# A nanobody against the strand face of CMRF35-like molecule 2

A methionine sat at the heart of this site on CMRF35-like molecule 2 from Carassius, on a strand between a glutamate and a pair of isoleucines. The starting nanobody (VHH) laid CDR2 across it, while CDR3 ran alongside the target's N-terminal strand.

Target sequence, possibly a single domain: MPPVIGREGDSVQIQCPYDEKHSTGMCLRSGTCLSKEVKYLCKGKCFTEDAQIIIQSDKGNVKNPKISVKDDTELSLFTVTMTELRAEDAGKYWCAVKDVFNLHIELMIIRKDDSSF

Starting nanobody: QVQLQESGGGLVQAGGSLRLSCTVSGRVSSNSALGWFRQAAGKGREFVAAMLVAEGDTYHTDSVKGRFTISKDSAKNTMYLQMNSLKPEDTAVYYCAHMKAYTLSGNTDGNYNWGQGTQVTVSS

Structure prediction before any mutation:
């Protein structure tokens, strides 16, 4: 994935494409479909000891008003919006669908305090 | 618009080293980064390393961390990728890129500007 470059105080969108087989839950041959697969954004590789879940597609905006999510299952695209960026938000992020799919994204933050401006 | 030209690609034995150069011309904003991507045959383009233009902070993908080093020579308007301990898996076309900061108001397609690429081939 290309890195995402944000400026401190501004916003970014992290766009996580996934395989369309993960857009909805499993559909049985009888025509019955299960619920949508849950998508995650993690700081650190998802589902490891060091990972912090930033947001989930089914739990949207519960804990952090600076972070929101949209899961477009028609486009197979999971989008996380992060606002009021801080330098500490820089780092390695992963988009994941359960244990099955992990996509690495580098978030880079340009700091405001720049006397060379 | 920024112009980017890569050089320094070639054939190298596994375990060897190679230094890529990217000559940058045109206006480069302090709200941007310069970096390296690679594309192996039949695969998508993947991020390798980048450097913030103003701050100089560097970022590397995990698979090259400790082996690849991004640097710049501001006097020559040139960015480098030093590649050490090369593996056959590093075989790809390497692209220099200029990356602007994201904005919510607009089209993100214009955020990246690419060079033409240079082939790196690592033989086993």
């Amino acid at each position: 994935m290309p890195p995402v470059i944000g400026r401190e105080g501004d916003s970014v969108q992290i766009q996580c494409p996934y395989d369309e087989k993960h857009s909805t839950g499993m559909c049985l041959r009888s025509g019955t479909c299960l619920s949508k697969e849950v998508k995650y954004l993690c700081k650190g590789k998802c589902f490891t000891e060091d990972a912090q879940i930033i947001i989930q597609s089914d739990k949207g905006n519960v804990k952090n008003p600076k972070i929101s999510v949209k899961d477009d299952t028609e486009l197979s695209l999971f989008t996380v919006t992060m606002t009021e960026l801080r330098a500490e938000d820089a780092g390695k992020y992963w988009c994941a669908v359960k244990d099955v799919f992990n996509l690495h994204i580098e978030l880079m933050i340009i700091r405001k305090d720049d006397s060379s401006f | 618009q920024v112009q980017l030209q890569e050089s320094g690609g070639g054939l190298v034995q596994a375990g060897g080293s190679l230094r890529l150069s990217c000559t940058v011309s045109g206006r480069v904003s302090s709200n941007s980064a310069l970096g390296w991507f690679r594309q192996a045959a039949g695969k998508g383009r993947e991020f390798v390393a980048a450097m913030l233009v103003a701050e100089g902070d560097t970022y590397h993908t995990d698979s090259v961390k400790g082996r690849f080093t991004i640097s710049k020579d501001s006097a020559k308007n040139t960015m480098y990728l030093q590649m050490n301990s090369l593996k056959p898996e590093d075989t790809a076309v390497y692209y220099c890129a200029h990356m602007k900061a994201y904005t919510l108001s607009g089209n993100t397609d214009g955020n990246y500007n690419w060079g033409q690429g240079t082939q790196v081939t690592v033989s086993s």

All structures were modelled, and every statement about binding is a prediction drawn from them, with nothing measured. Numbering runs sequentially along each chain and follows no antibody scheme. Substitutions always refer to the binder, and each variant was built on and compared with the parent, the best design at that point.

## CDR1 and CDR2 on the target's strands

The p.Tyr59Asp substitution seemed to hurt predicted binding. In the parent, Tyr59 of CDR2 packed against target Glu106 and Met108. The variant could not be placed with confidence, but aspartate plausibly covered too little of the methionine and brought a negative charge close to the glutamate.

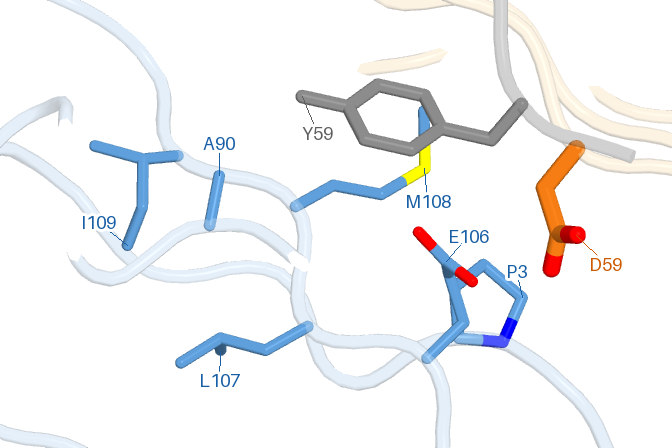
The p.Tyr59Asp substitution near target Glu106 and Met108, with the old side chain gray, the new one orange and target residues blue. Each close-up shows one of several predicted models, with close polar atoms joined by dashes; the text follows the consensus of the predictions, so the two can differ.

The p.Asn31Gly variant was predicted to bind less tightly than the parent. Asn31 in CDR1 had rested on target Arg7 and hydrogen-bonded to it. No reliable model emerged for glycine, which may have suffered from having no side chain to offer or from loosening the loop.

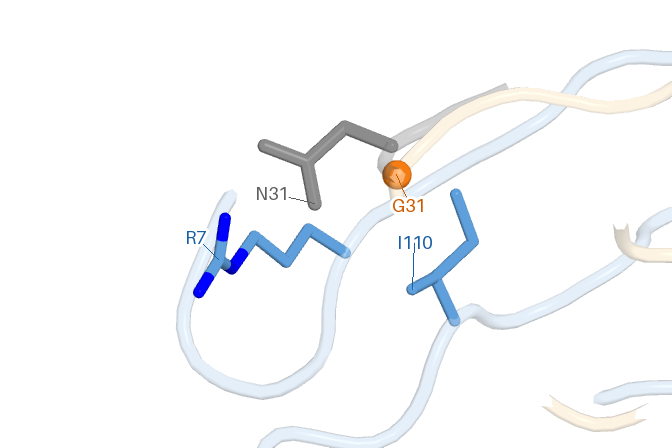
The p.Asn31Gly substitution near target Arg7 and Ile110, laid onto the parent's pose.

The pair p.Ser32Leu + p.Leu52Phe was classed as strongly affinity-reducing in the prediction. Ser32 of CDR1 had only grazed target Ile110, whereas Leu52 of CDR2 sat against both Met108 and Ile110. A rigid ring might have fitted poorly there, but the variant's placement was uncertain and the substitutions could not be judged separately.

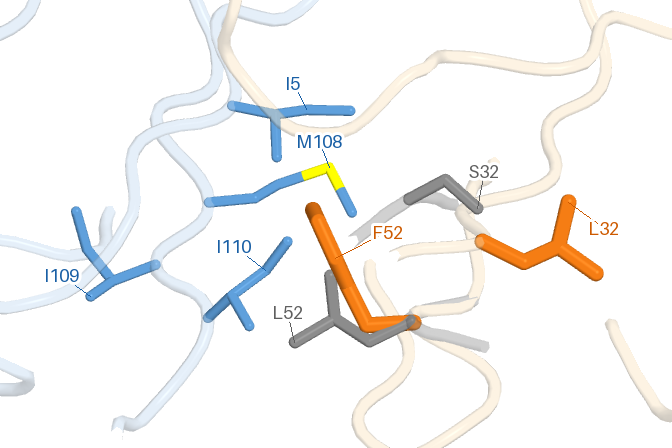
The p.Ser32Leu + p.Leu52Phe substitutions near target Met108 and Ile110, laid onto the parent's pose.

## CDR3 along the N-terminal strands

With p.Tyr59Arg + p.Tyr102Val, predicted binding went down. Tyr102 in CDR3 had formed a backbone-to-backbone hydrogen bond with target Ile5, while its side chain lay over target Ser11, Val12 and Gln13 and hydrogen-bonded to the glutamine. The variant gave up this ring together with the one on target Glu106 and Met108. It yielded no trustworthy complex to show which change mattered.

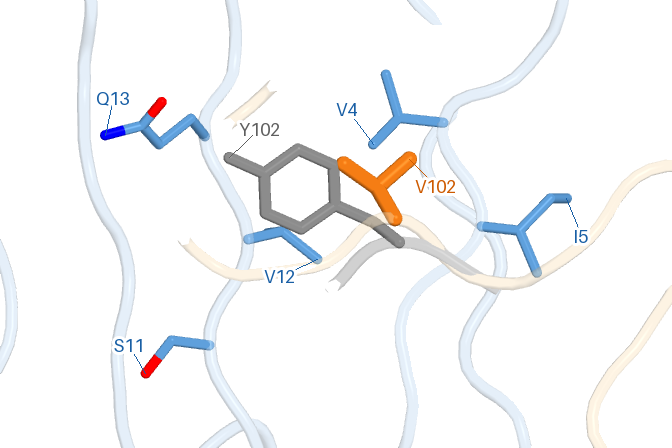
The p.Tyr102Val substitution near target Ile5, Ser11, Val12 and Gln13.

Following p.Tyr102Ser + p.Leu104Phe, computed affinity increased, and this variant became the parent. Ser102 kept the backbone bond to target Ile5 but none of the tyrosine's other contacts. Phe104 only brushed target Gln13, where leucine had packed on Ser11.

Elsewhere in CDR3, Ala101 settled on target Ile5, and Asn107 met target Val4 and hydrogen-bonded to the backbone of Gln15. Binder Met99 and Tyr112 lost their packing on target Pro3 and Pro2, respectively. The benefit probably came from the loop reseating, though neither substitution could be credited alone.

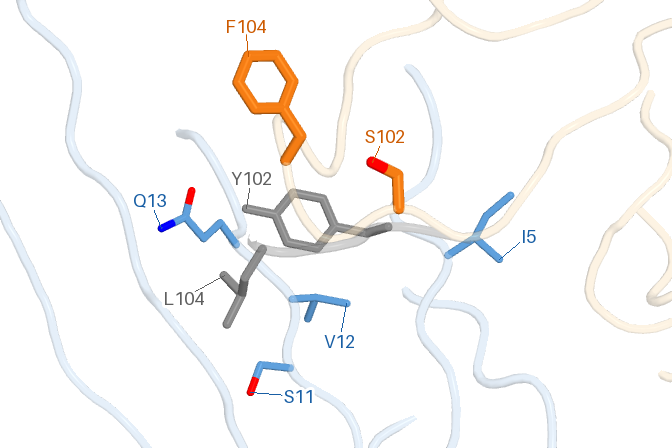
The p.Tyr102Ser + p.Leu104Phe substitutions near target Ile5, Ser11, Val12 and Gln13.

## The stretch from Glu106 to Arg111 and its neighbours

The p.Ala33Met + p.Glu55Asp change seemed to hurt predicted binding badly. Ala33 of CDR1 had lain just within reach of target Ile5 and Met108. Glu55 of CDR2 had packed on target Ile110 and Arg111 and hydrogen-bonded to the arginine's backbone. Methionine might have crowded the interface, or the shorter aspartate might have fallen short, but there was no dependable model to decide between them.

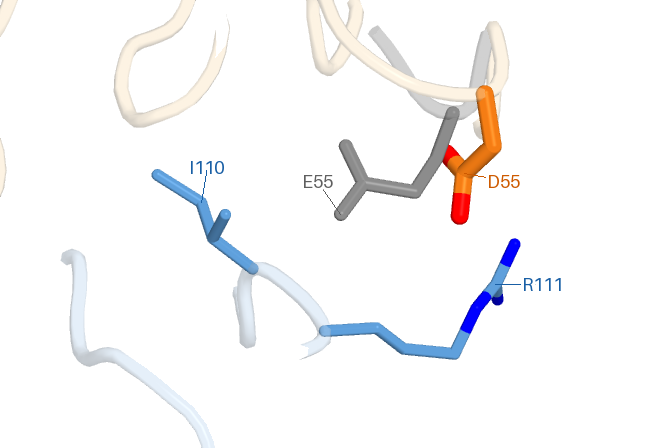
The p.Glu55Asp substitution near target Ile110 and Arg111, laid onto the parent's pose.

The single p.Tyr59Arg variant was expected to bind less tightly than the parent. Arginine still packed on target Glu106 and Met108 and added a salt bridge to the glutamate, but dropped the tyrosine's contact with target Ala90. Binder Phe47 also came off target Glu106, and binder Ala50 off Met108, as contacts shifted around the target's N-terminal prolines. Complementary charge apparently did not make up for a flat ring.

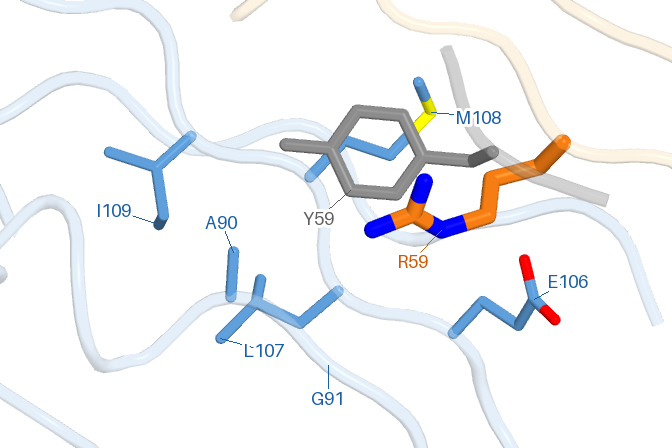
The p.Tyr59Arg substitution near target Ala90, Glu106 and Met108.

The pair p.Tyr59Phe + p.Ser105Arg was predicted to be affinity-enhancing and was carried forward. Phe59 stayed on target Glu106 and Met108 and exchanged Ala90 for Pro3 and His104. In CDR3, Ser105 had made no lasting contact, and Arg105 only skimmed target Gln13. Framework Phe47 gained target Met1 and Pro2, although binder Lys65 drew near the like-charged target Lys92.

Binder Phe47 and Ala50 lost the same contacts as in the preceding variant, so those losses did not decide the outcome. Shedding the hydroxyl may have let the ring sit better, but a contribution from Arg105 could not be excluded.

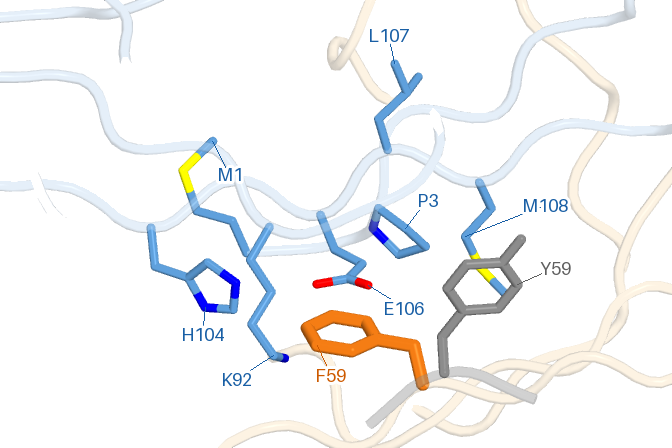
The p.Tyr59Phe substitution near target Pro3, His104, Glu106 and Met108.

With p.Ala101Leu, predicted binding fell sharply. The alanine's methyl group had packed on target Ile5, right beside the backbone bond made by binder Ser102. The variant had no convincing pose, and a likely reading is that leucine was too large for so close an approach.

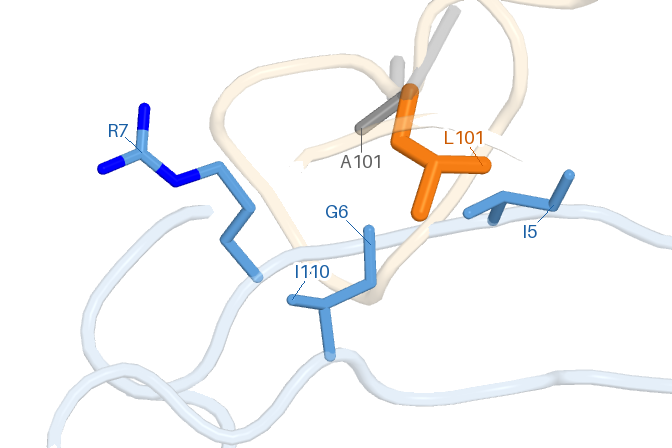
The p.Ala101Leu substitution near target Ile5, Gly6 and Arg7, laid onto the parent's pose.

After p.Leu52Tyr + p.Ser102Val, computed affinity decreased greatly. The parent's Leu52 covered target Met108 and Ile110, and its Ser102 bonded to the target Ile5 backbone. The new contacts could not be established. Both an aromatic at 52 and valine at 102 had appeared in unfavorable pairs before, which cast suspicion on each without isolating either.

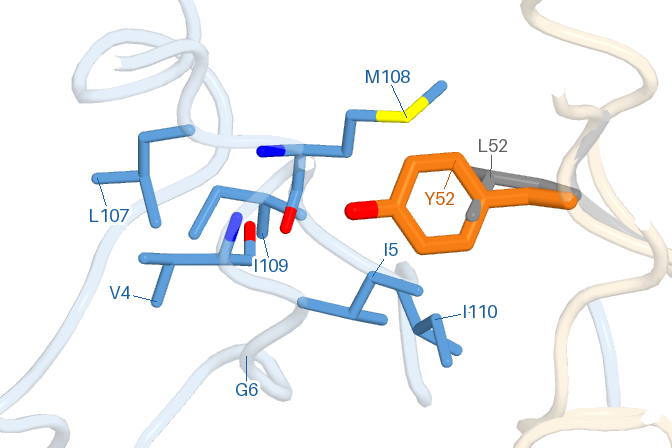
The p.Leu52Tyr substitution near target Ile5, Met108 and Ile110, laid onto the parent's pose.

## CDR1 beside Ile110

The p.Ser30Asn substitution seemed to do nothing to predicted binding, and the parent was retained. Serine had lightly touched target Ile110 and Ser115, and asparagine kept only the faint Ile110 contact. Exchanging small polar residues at the rim evidently mattered little.

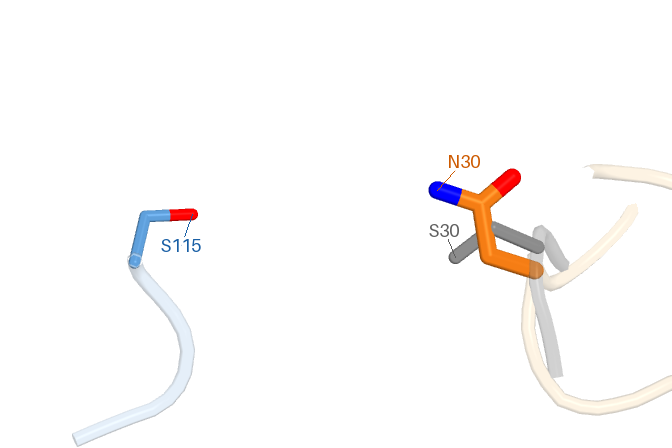
The p.Ser30Asn substitution near target Ser115.

The p.Ser32Leu variant was predicted to bind more tightly than the parent and replaced it. Its own contacts did not explain this, since serine had grazed target Ile110 and leucine touched nothing consistently. Its neighbours moved, however: binder Asn31 shifted from target Arg7 to Ile110, Ala33 packed on target Ile5, and Glu55 traded packing on target Ile110 for Arg111. Leucine may have acted by reshaping CDR1. The result also pointed toward Phe52 as the trouble in the earlier pair, although the parent had changed since.

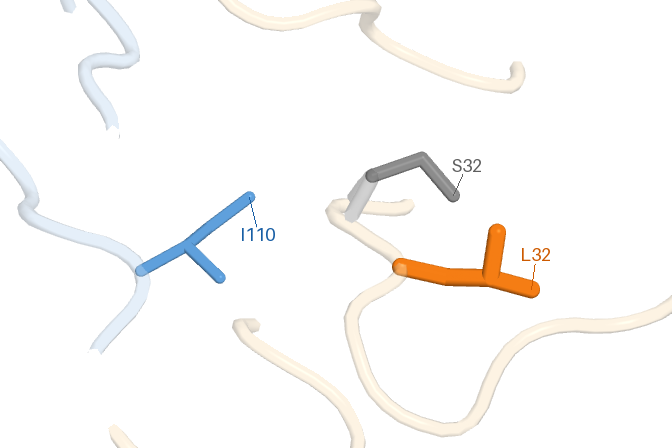
The p.Ser32Leu substitution near target Ile110.

## The patch from Pro3 to Met108

The p.Phe59Arg substitution was predicted to be strongly affinity-reducing. Phenylalanine had spanned target Pro3, His104, Glu106 and Met108, and the arginine variant found no well-defined placement. As with the earlier exchange from tyrosine, a flexible charged chain appeared to be a poor stand-in for a ring.

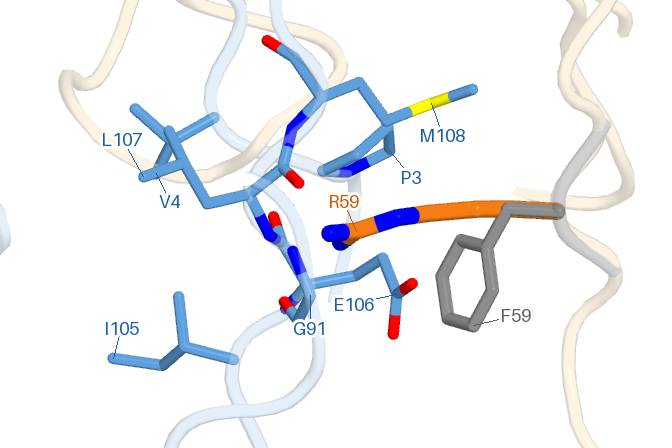
The p.Phe59Arg substitution near target Pro3, Glu106 and Met108, laid onto the parent's pose.

With p.Phe59Val, expected binding dropped steeply. Valine kept the position nonpolar but was presumably too short to bridge target Pro3 and Met108. Although its pose was unreliable, the outcome suggested that the patch needed size and shape as well as hydrophobicity.

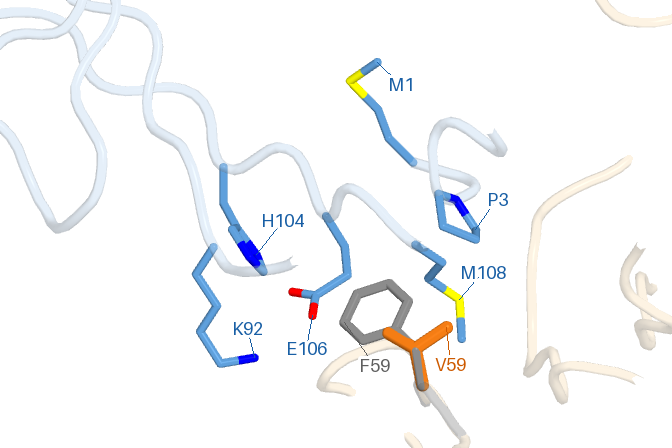
The p.Phe59Val substitution near target Pro3, His104, Glu106 and Met108, laid onto the parent's pose.

Following p.Ala33Trp + p.Phe59Asn, modelled affinity was far below the parent's. The pair put a very large ring where alanine had packed on target Ile5, and a small amide where phenylalanine had covered the patch. Either could have been responsible, and no credible complex was obtained.

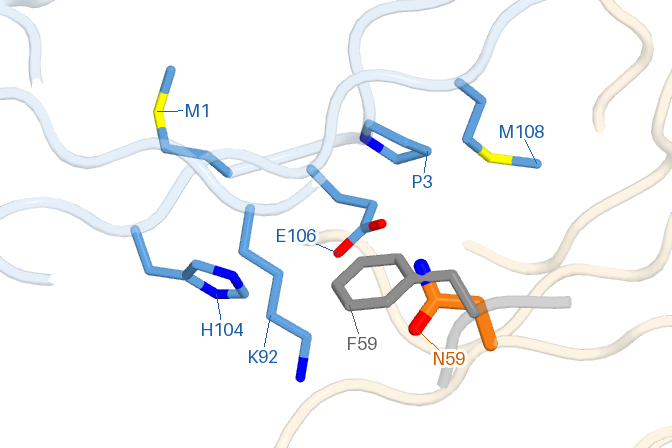
The p.Phe59Asn substitution near target Pro3, His104, Glu106 and Met108.

## The loops facing the C-terminal tail

The p.Ala54Gly change seemed to leave predicted binding about where it was, and it was not kept. Neither residue at this CDR2 position held a steady contact with the target, so the methyl group probably contributed little in this parent.

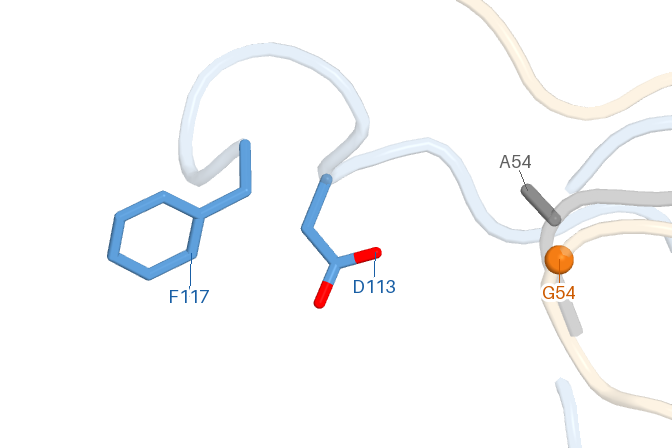
The p.Ala54Gly substitution near target Asp113 and Phe117.

The p.Asn31Ile + p.Leu52Ile variant was predicted to bind more tightly than the parent and was adopted. Ile52 preserved leucine's packing on target Met108 and Ile110. Asn31 had packed on target Ile110, whereas Ile31 hydrogen-bonded through its backbone to target Ser116. Binder Val28 made a similar bond to that serine, and Leu32 now packed on target Ile110 and Ser115, while Glu55 lost its bond to the target Arg111 backbone. The gain plausibly came from CDR1 engaging the tail, but the substitutions were not tested apart.

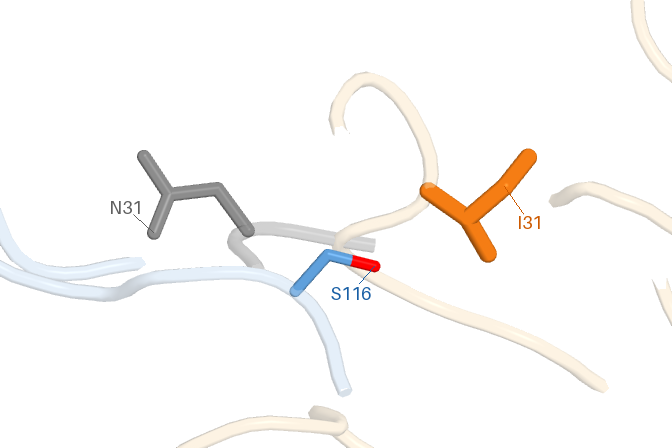
The p.Asn31Ile substitution near target Ser116, with the old binder laid onto the new pose.

## What the target wants from a binder

The best design overall carried p.Asn31Ile + p.Ser32Leu + p.Leu52Ile + p.Tyr59Phe + p.Tyr102Ser + p.Leu104Phe + p.Ser105Arg. It was predicted to bind far better than the start, with a confidently modelled interface.

Final nanobody: QVQLQESGGGLVQAGGSLRLSCTVSGRVSSILALGWFRQAAGKGREFVAAMIVAEGDTFHTDSVKGRFTISKDSAKNTMYLQMNSLKPEDTAVYYCAHMKASTFRGNTDGNYNWGQGTQVTVSS

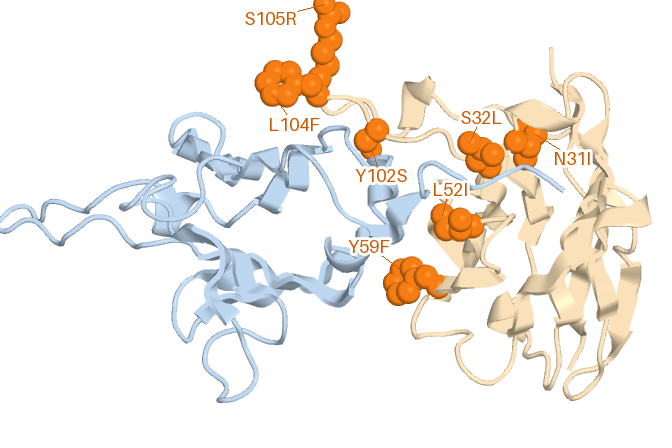
The final complex, with the target pale blue, the binder pale orange and side chains that differ from the start as orange spheres.

The predictions favored an aromatic ring at binder position 59, over target Pro3, His104, Glu106 and Met108, and a branched aliphatic residue at 52, against Met108 and Ile110. Along target Ile5 they favored a small residue at 101 and a backbone hydrogen bond from 102, where serine sufficed. Framework Phe37 and Phe47 covered the target's N-terminus, and Glu55 formed a salt bridge with target Arg111.

They also favored leucine at 32 and, as part of a pair, isoleucine at 31, with CDR1 meeting target Ser115 and Ser116. Target Phe117 lay against binder Val24, Val28, Leu34 and Val53, among others, though this tail might sit differently in a longer protein. Binder positions 30 and 54 tolerated the modest changes tried.

The predictions disfavored charged or small residues at 59, even one that made a salt bridge, as well as leucine at 101 and glycine at 31. Aromatics at 52, bulky residues at 33, aspartate at 55 and valine at 102 appeared only in unfavorable pairs, so the case for avoiding them was less certain.